The target is a bacterial plasmid maintenance system killer protein.

Target sequence: MHIGTFRHRGLKRLYEDDDGSLLPAGSVRKLKAILAALQFADNLSQVQTVPGWKLHPLRGGRKGQYSITVTGNWRVTFTFKGNVVTDLNFEDYH

Starting nanobody, numbered sequentially along the chain rather than by an antibody scheme: DVQLVESGGGSVQAGGSLRLSCAASGKIRRIIIAGWFRQAPGKEREGVAAGTPGERLTYYADSVKGRFTVSLDNAENTVYLQMNSLKPEDTALYYCAARILEEGYYGPSKAKLYWGQGTQVTVSS

Structure prediction before any mutation:
């Protein structure tokens, strides 16, 4: 799989510059692991097997997006099309 | 110029072990994410394992879990793949890949994805 675009400036900075300063310090390790898996896995089903990440598709108005649990209500979300991960975001999911 | 060079491939009998190395050379500030892909003849390339420096969480393909271990040595700018309990199905050309932040820029730096040329692993029954 390939990582294309980011909605979240802090995630983009972590991916491009290894700079976690715009992210909660306690989440940086897991966010790096998520990015590594998205870069190196062949498909989402391989990422779905990671315990505790709860990778699942979103429904309704967010159809075409996926969610990975980071901590509490915080999620990494993204669109997946053509084996490319786009619109990567780090958001409080209620 | 940043280059990735794999080594440690070869032929081994089933049940054997090999250790692959991937050395990064050039003006390297930091390896951010690194891992291994493989491609068998007539098949599509598949991800094998990936990791980040100093992190406990790593990615492994289901077909290699418990048998393969990836590691990164930031001091040597080298990525390793320890392969144990090898099977004929592991026969492939193994490629290293890494996102590397280059030394020498003062503005916003962008890490680039680099690929090695590949090293052949052949496992005979």
């Amino acid at each position: 799989m390939h990582i294309g675009t980011f909605r979240h400036r802090g995630l983009k900075r972590l991916y491009e510059d290894d700079d976690g300063s715009l992210l909660p310090a306690g989440s940086v390790r897991k966010l790096k692991a998520i990015l590594a898996a998205l870069q190196f896995a062949d498909n989402l089903s391989q990422v779905q097997t990671v315990p505790g990440w709860k990778l699942h598709p979103l429904r309704g108005g967010r159809k075409g997006q996926y969610s990975i649990t980071v901590t509490g209500n915080w999620r990494v979300t993204f669109t997946f099309k053509g084996n490319v991960v786009t619109d990567l975001n780090f958001e409080d999911y209620h | 110029d940043v280059q990735l060079v794999e080594s440690g491939g070869g032929s081994v009998q089933a049940g054997g072990s090999l250790r692959l190395s991937c050395a990064a050379s050039g003006k390297i500030r930091r390896i951010i994410i690194a891992g291994w892909f493989r491609q068998a003849p007539g098949k599509e390339r598949e991800g094998v394992a990936a990791g980040t420096p100093g992190e406990r969480l790593t990615y492994y393909a289901d077909s290699v879990k418990g048998r393969f271990t990836v590691s990164l040595d930031n001091a040597e700018n080298t990525v390793y793949l320890q392969m144990n309990s090898l099977k004929p199905e592991d026969t492939a050309l193994y490629y290293c890949a890494a996102r590397i932040l280059e030394e020498g820029y003062y503005g916003p730096s962008k890490a680039k994805l680099y690929w090695g040329q590949g090293t052949q692993v052949t496992v005979s029954s």

All structures and binding effects described here are model predictions, not experimental findings.

The first mutant has serine in place of Arg99 and aspartate in place of Ser109, both in the binder's CDR3, and is predicted to perform far worse than the starting design. Arg99 packs against and hydrogen-bonds to the target's Tyr15, while Ser109 only grazes the target's Glu16 and Asp17. The mutant cannot be placed reliably. Serine is probably too short to reach Tyr15, and aspartate may be repelled by the acidic pair, but the two effects cannot be separated.

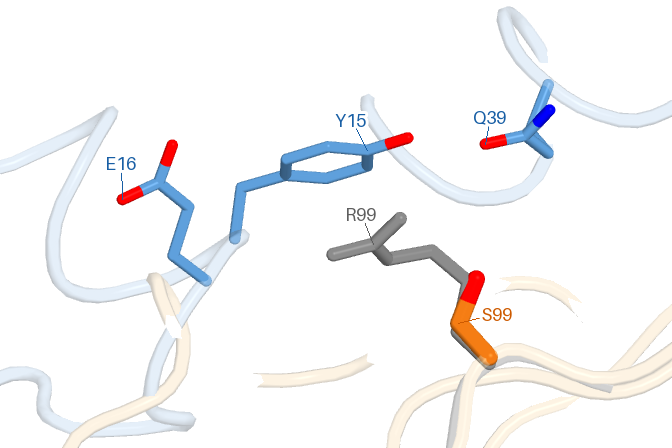
Serine in place of Arg99, overlaid on the earlier pose near the target's Tyr15, Glu16 and Gln39, with the old side chain gray, the new one orange and target residues blue. Only one of the repeated predictions is pictured each time, with dashes for its possible hydrogen bonds; the description keeps to bonds found in a majority of the models.

In this model, methionine in place of Leu101 and phenylalanine in place of Leu113, both in CDR3, appear to leave the binder better at binding the target. Both leucines make only glancing contact. Met101 now packs against the target's Asp17, and Phe113 against its Gln39 and Phe40, where a broad ring plausibly covers more nonpolar surface. Either could be responsible, and both are carried into the working design.

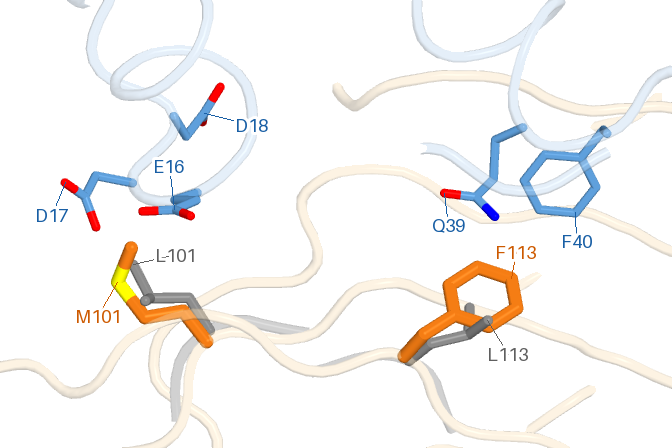
Methionine in place of Leu101 and phenylalanine in place of Leu113, with the target's Asp17, Gln39 and Phe40.

With aspartate in place of Tyr59 in CDR2 and leucine in place of Phe113, predicted binding weakens sharply. Tyr59 lies across the target's Ala37, Phe40 and Ala41 and hydrogen-bonds to its Gln46, and Phe113 also rests on Phe40. No dependable binding mode remains. Since the starting design docks with Leu113, the likelier cause is the short, charged aspartate facing a largely nonpolar patch.

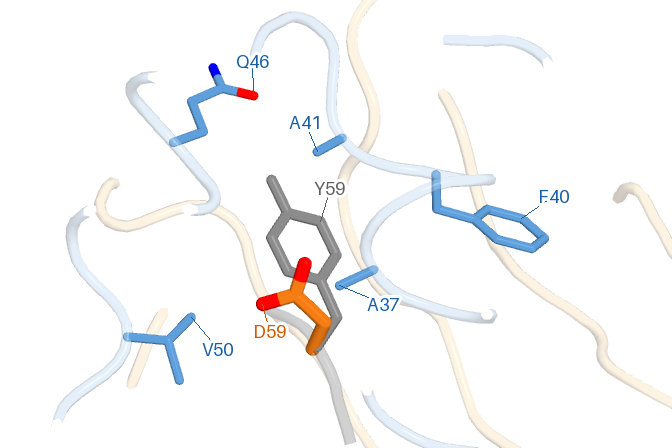
Aspartate in place of Tyr59, overlaid on the earlier pose beside the target's Ala37, Phe40, Ala41 and Gln46.

When arginine in place of Ile32 is introduced into the working design's CDR1, modelled binding declines steeply. Ile32 packs against the target's Asp18, so a positive charge might seem a natural partner, yet the model finds no convincing complex. The position may need nonpolar packing more than a complementary charge.

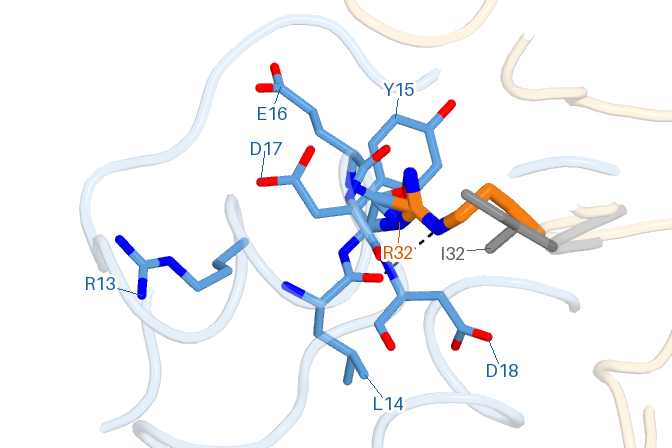
Arginine in place of Ile32, near the target's Tyr15, Asp17 and Asp18.

Putting phenylalanine in place of Gly35, in CDR1, should make binding much weaker, by the model's prediction. Gly35 just brushes the target's Phe40, and the mutant has no well-defined position on the target. The absence of a side chain probably leaves room for the target's ring, which a second ring would crowd out.

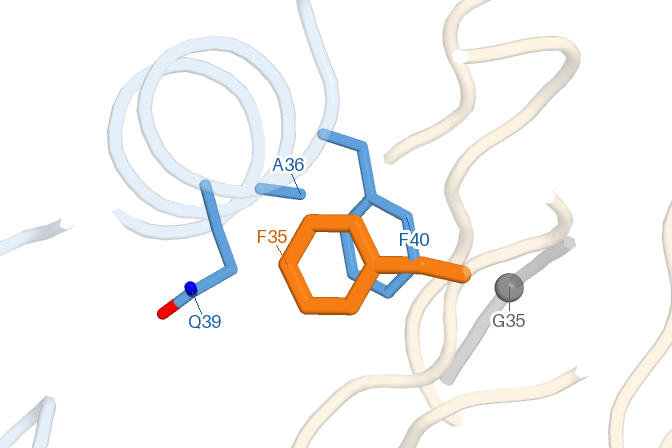
Phenylalanine in place of Gly35, overlaid on the earlier pose with the target's Ala36, Gln39 and Phe40.

Against the target, the mutant with phenylalanine in place of Ile32 is predicted to perform far better than the working design. Isoleucine packs against the target's Asp18, and phenylalanine keeps that contact while also reaching its Tyr15. Given the result with arginine, the benefit seems to come from a flat, nonpolar ring beside the tyrosine rather than from size alone. Phe32 joins the working design.

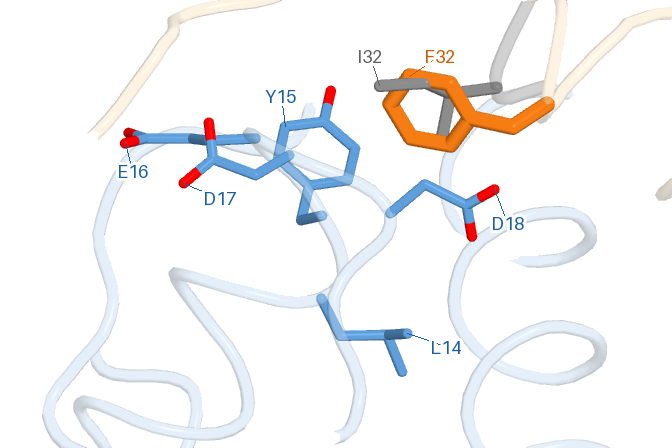
Phenylalanine in place of Ile32, with the target's Tyr15 and Asp18.

In this model, leucine in place of Glu55 in CDR2, together with arginine in place of Phe113, appears to leave the binder far worse at binding. Glu55 packs against the target's Arg29 and forms a salt bridge with it, whereas Leu55 makes no lasting contact. Arg113 trades packing on the target's Gln39 and Phe40 for a hydrogen bond to the Phe40 backbone and a salt bridge with Asp42. The binder sits differently, and the new polar contacts apparently do not repay what the pair of mutations costs.

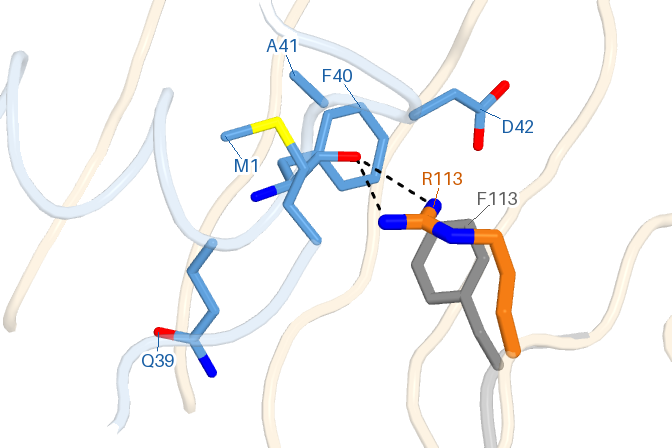
Arginine in place of Phe113 near the target's Gln39, Phe40 and Asp42, with the old binder overlaid on the new pose.

With valine in place of Leu57, in CDR2, predicted binding holds about steady. Leucine only skims the target's Ala33, and the shorter valine has no consistent contact, so little seems to be at stake. The working design keeps Leu57.

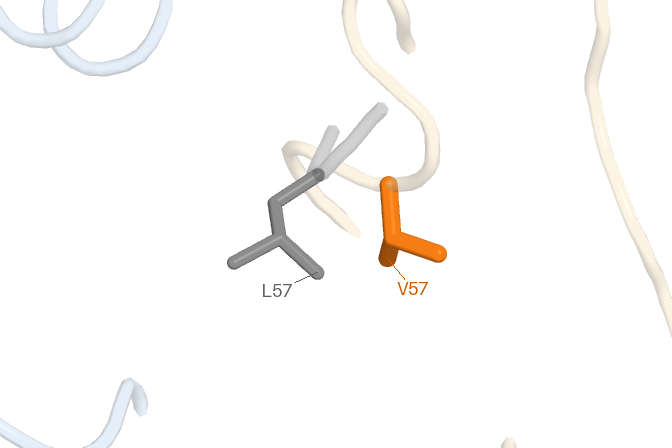
Valine in place of Leu57, with no target residue close enough to be drawn.

When asparagine in place of Ile33 in CDR1 and proline in place of Arg99 are introduced, computed binding falls heavily. Ile33 packs against the target's Ala36 and Phe40, while Arg99 lies against its Tyr15 and hydrogen-bonds to both side chain and backbone. The mutant's placement is uncertain. Asparagine brings a polar amide to a hydrophobic spot, and proline cannot donate hydrogen bonds, so either could explain the loss.

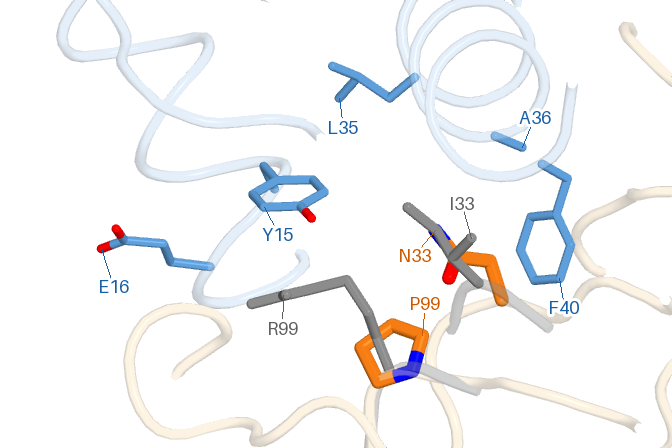
Asparagine in place of Ile33 and proline in place of Arg99, overlaid on the earlier pose with the target's Tyr15, Ala36 and Phe40.

Putting phenylalanine in place of Tyr59 is expected to make binding little different. The ring still covers the target's Ala37, Phe40 and Ala41, and packs against Gln46 instead of hydrogen-bonding to it. Elsewhere, the binder's Glu55 loses its salt bridge with the target's Arg29. The ring therefore seems to matter more than the hydroxyl, and that salt bridge looks dispensable here. Tyr59 stays.

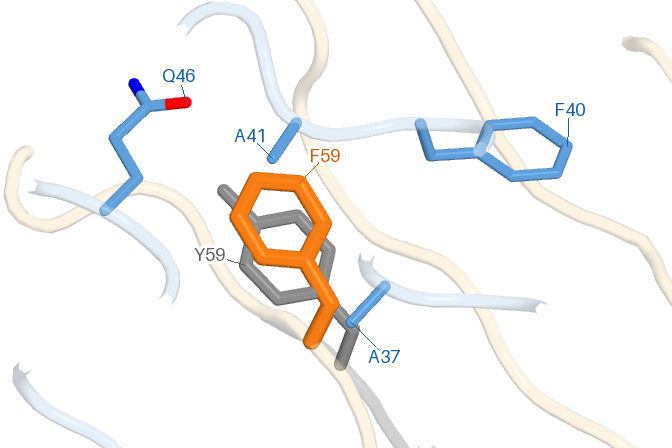
Phenylalanine in place of Tyr59, with the target's Ala37, Phe40, Ala41 and Gln46.

The mutant with histidine in place of Gly35 and alanine in place of Gly54, in CDR2, is predicted to perform far worse than the working design. The glycines lightly touch the target's Phe40 and Arg29 respectively, and without them the model settles on no clear complex. Histidine may crowd Phe40 as phenylalanine seems to, though alanine could also strain a loop that relies on glycine's flexibility.

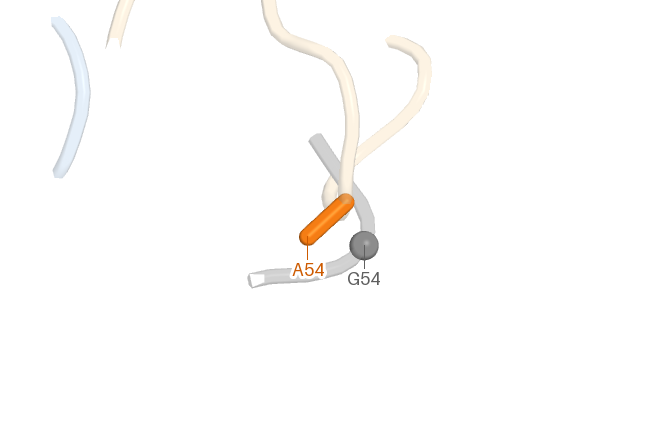
Alanine in place of Gly54, with no target residue near enough to be drawn.

In this model, valine in place of Ala50, in CDR2, appears to leave the binder much worse at binding. Alanine's methyl group fits against the target's Ala36 and Phe40, but the valine mutant cannot be docked with any certainty. Both residues are nonpolar, so the likely problem is a space too tight for a branched side chain.

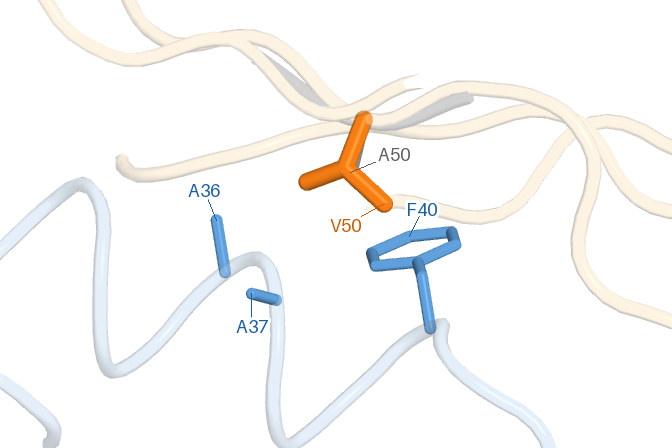
Valine in place of Ala50, overlaid on the earlier pose with the target's Ala36, Ala37 and Phe40.

With phenylalanine in place of Ala111, in CDR3, predicted binding weakens. Ala111 forms a backbone-to-backbone hydrogen bond with the target's Glu16. Phe111 instead packs along the target's Glu16, Asp17 and Asp18, and the binder's Met101 loses its packing on Asp17. A hydrophobic ring against a run of acidic residues is probably a poor exchange for those contacts.

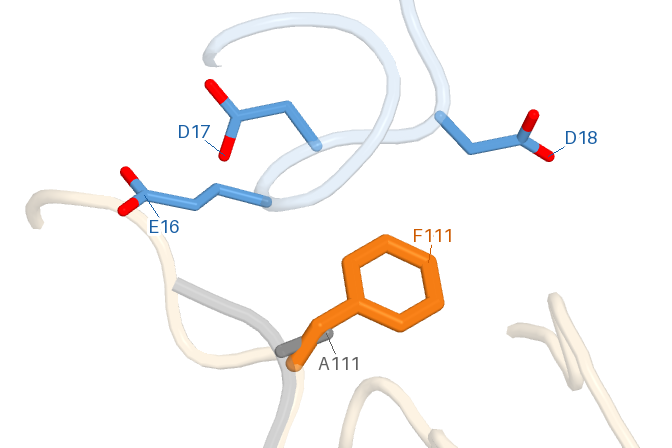
Phenylalanine in place of Ala111, with the target's Glu16, Asp17 and Asp18.

When arginine in place of Tyr59 is introduced, modelled binding declines sharply. No reliable arrangement replaces the tyrosine's packing on the target's Ala37, Phe40 and Ala41 or its hydrogen bond to Gln46. Phenylalanine is tolerated here, while the arginine and aspartate mutants both fare badly, which suggests that the patch wants an uncharged ring.

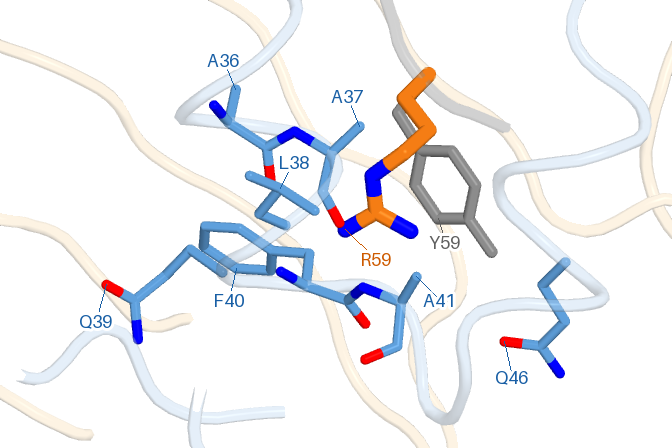
Arginine in place of Tyr59, overlaid on the earlier pose near the target's Ala37, Phe40, Ala41 and Gln46.

Putting serine in place of Arg99 and proline in place of Phe113 is predicted to make binding far weaker. The binder adopts another orientation, in which Ser99 merely brushes the target's Ala36 and Phe40 and the arginine's hold on Tyr15 is gone. Pro113 still packs against the target's Phe40 but no longer against Gln39. Every mutant lacking Arg99 does badly, which suggests that it matters, although each also carries a second mutation.

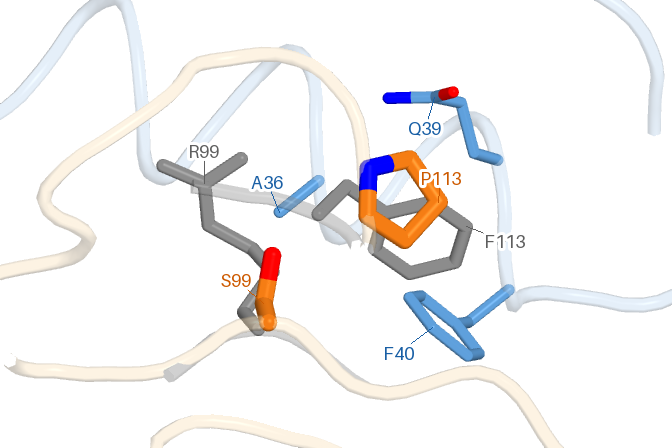
Serine in place of Arg99 and proline in place of Phe113 near the target's Ala36, Gln39 and Phe40, with the old binder overlaid on the new pose.

Against the target, the mutant with leucine in place of Met101 is predicted to perform better than the working design. Both residues pack against the target's Asp17, so the local contacts do not explain the difference. The binder's Arg30, in CDR1, gains a hydrogen bond to the backbone of the target's Asp18, which may contribute. This return to the starting residue is carried forward, and it hints that the earlier paired gain came from Phe113.

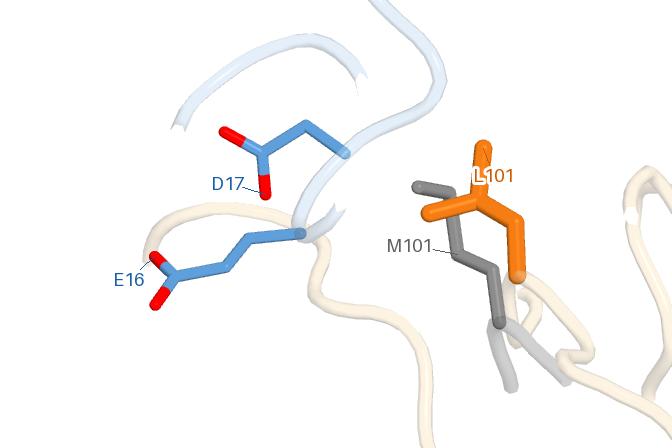
Leucine in place of Met101, with the target's Glu16 and Asp17.

In this model, methionine in place of Ile33 and proline in place of Thr52, in CDR2, appear to leave the binder far worse at binding. Met33 keeps isoleucine's packing on the target's Tyr15, Ala36 and Phe40 and adds Leu35. Pro52 keeps threonine's contact with the target's Lys32 and adds Ala33, while the binder's Leu57 now packs against the target's Lys30 and Ala33. However, the binder's Arg30 loses its packing and backbone hydrogen bond at the target's Asp18, and its Gly54 loses a backbone hydrogen bond with the target's Arg29. The extra packing may come at the price of displacing the loops, though neither mutation can be singled out.

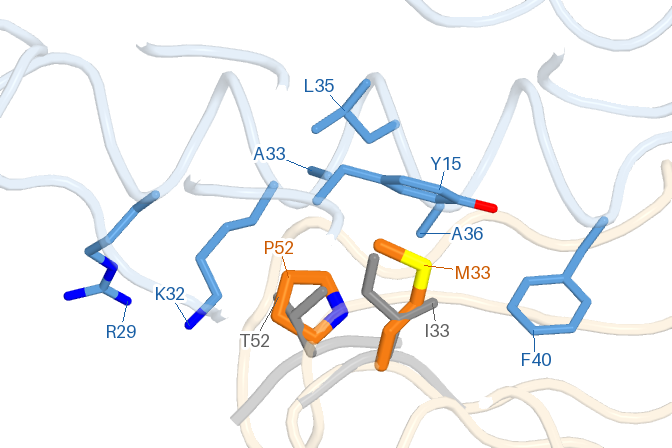
Methionine in place of Ile33 and proline in place of Thr52, with the target's Tyr15, Lys32, Ala33, Leu35, Ala36 and Phe40.

With tryptophan in place of Gly35, predicted binding weakens greatly. Glycine's faint contact with the target's Phe40 gives way to no credible docking at all. As with phenylalanine and histidine, the ring probably occupies space that Phe40 needs.

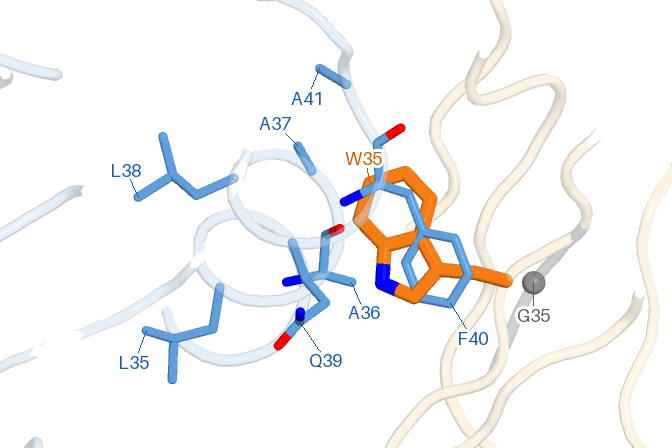
Tryptophan in place of Gly35, overlaid on the earlier pose near the target's Ala36, Gln39 and Phe40.

When phenylalanine in place of Ala97 is introduced into CDR3, computed binding declines severely. Ala97 packs against the target's Phe40, and the mutant cannot be positioned with confidence. Like Gly35 and Ala50, this residue seems to line a snug pocket for the target's ring.

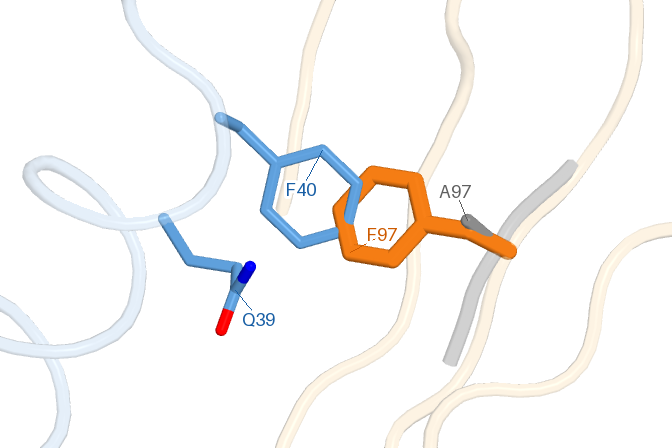
Phenylalanine in place of Ala97, overlaid on the earlier pose with the target's Gln39 and Phe40.

The best design overall differs from the start by phenylalanine in place of Ile32 and phenylalanine in place of Leu113. It is predicted to bind far better than the starting nanobody, and its interface is modelled with confidence.

Final sequence: DVQLVESGGGSVQAGGSLRLSCAASGKIRRIFIAGWFRQAPGKEREGVAAGTPGERLTYYADSVKGRFTVSLDNAENTVYLQMNSLKPEDTALYYCAARILEEGYYGPSKAKFYWGQGTQVTVSS

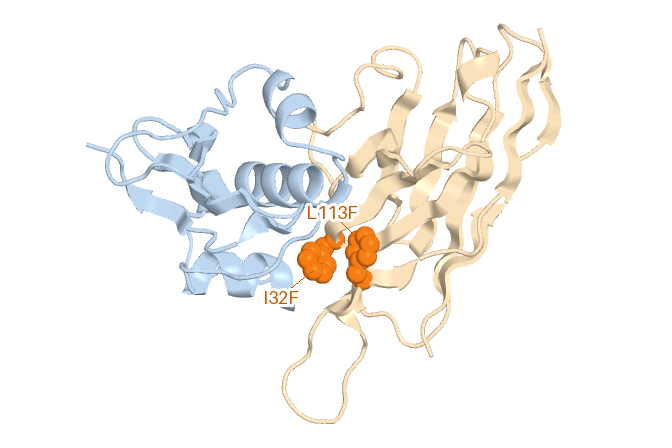
The final complex, with the target pale blue, the binder pale orange and the side chains that differ from the start as orange spheres.

Above all, the predictions favor a binder that encloses the target's helical Phe40. Small binder residues, Gly35, Ala50 and Ala97, appear to make room for it, and the larger Ile33, Phe37, Tyr59 and Phe113 pack around it. Binder position 59 suits an uncharged aromatic ring, with or without a hydroxyl, and phenylalanine is the best-supported choice at 113.

The other main site is the target's stretch from Tyr15 to Asp18. Here the predictions favor the binder's Phe32 and Arg99 against Tyr15, and leucine over methionine at 101 beside Asp17. The best design also pairs its Arg30 with the target's Asp18 and its Lys110 with the target's Glu16, while its Ala111 hydrogen-bonds to the Glu16 backbone. The binder's Leu57 and the salt bridge from its Glu55 appear to matter less.

The predictions argue against added bulk at binder positions 35, 50, 97 and 111, against charge at 59 and arginine at 32, and, less directly, against giving up Arg99. They also give little reward for new packing that comes at the expense of backbone hydrogen bonds.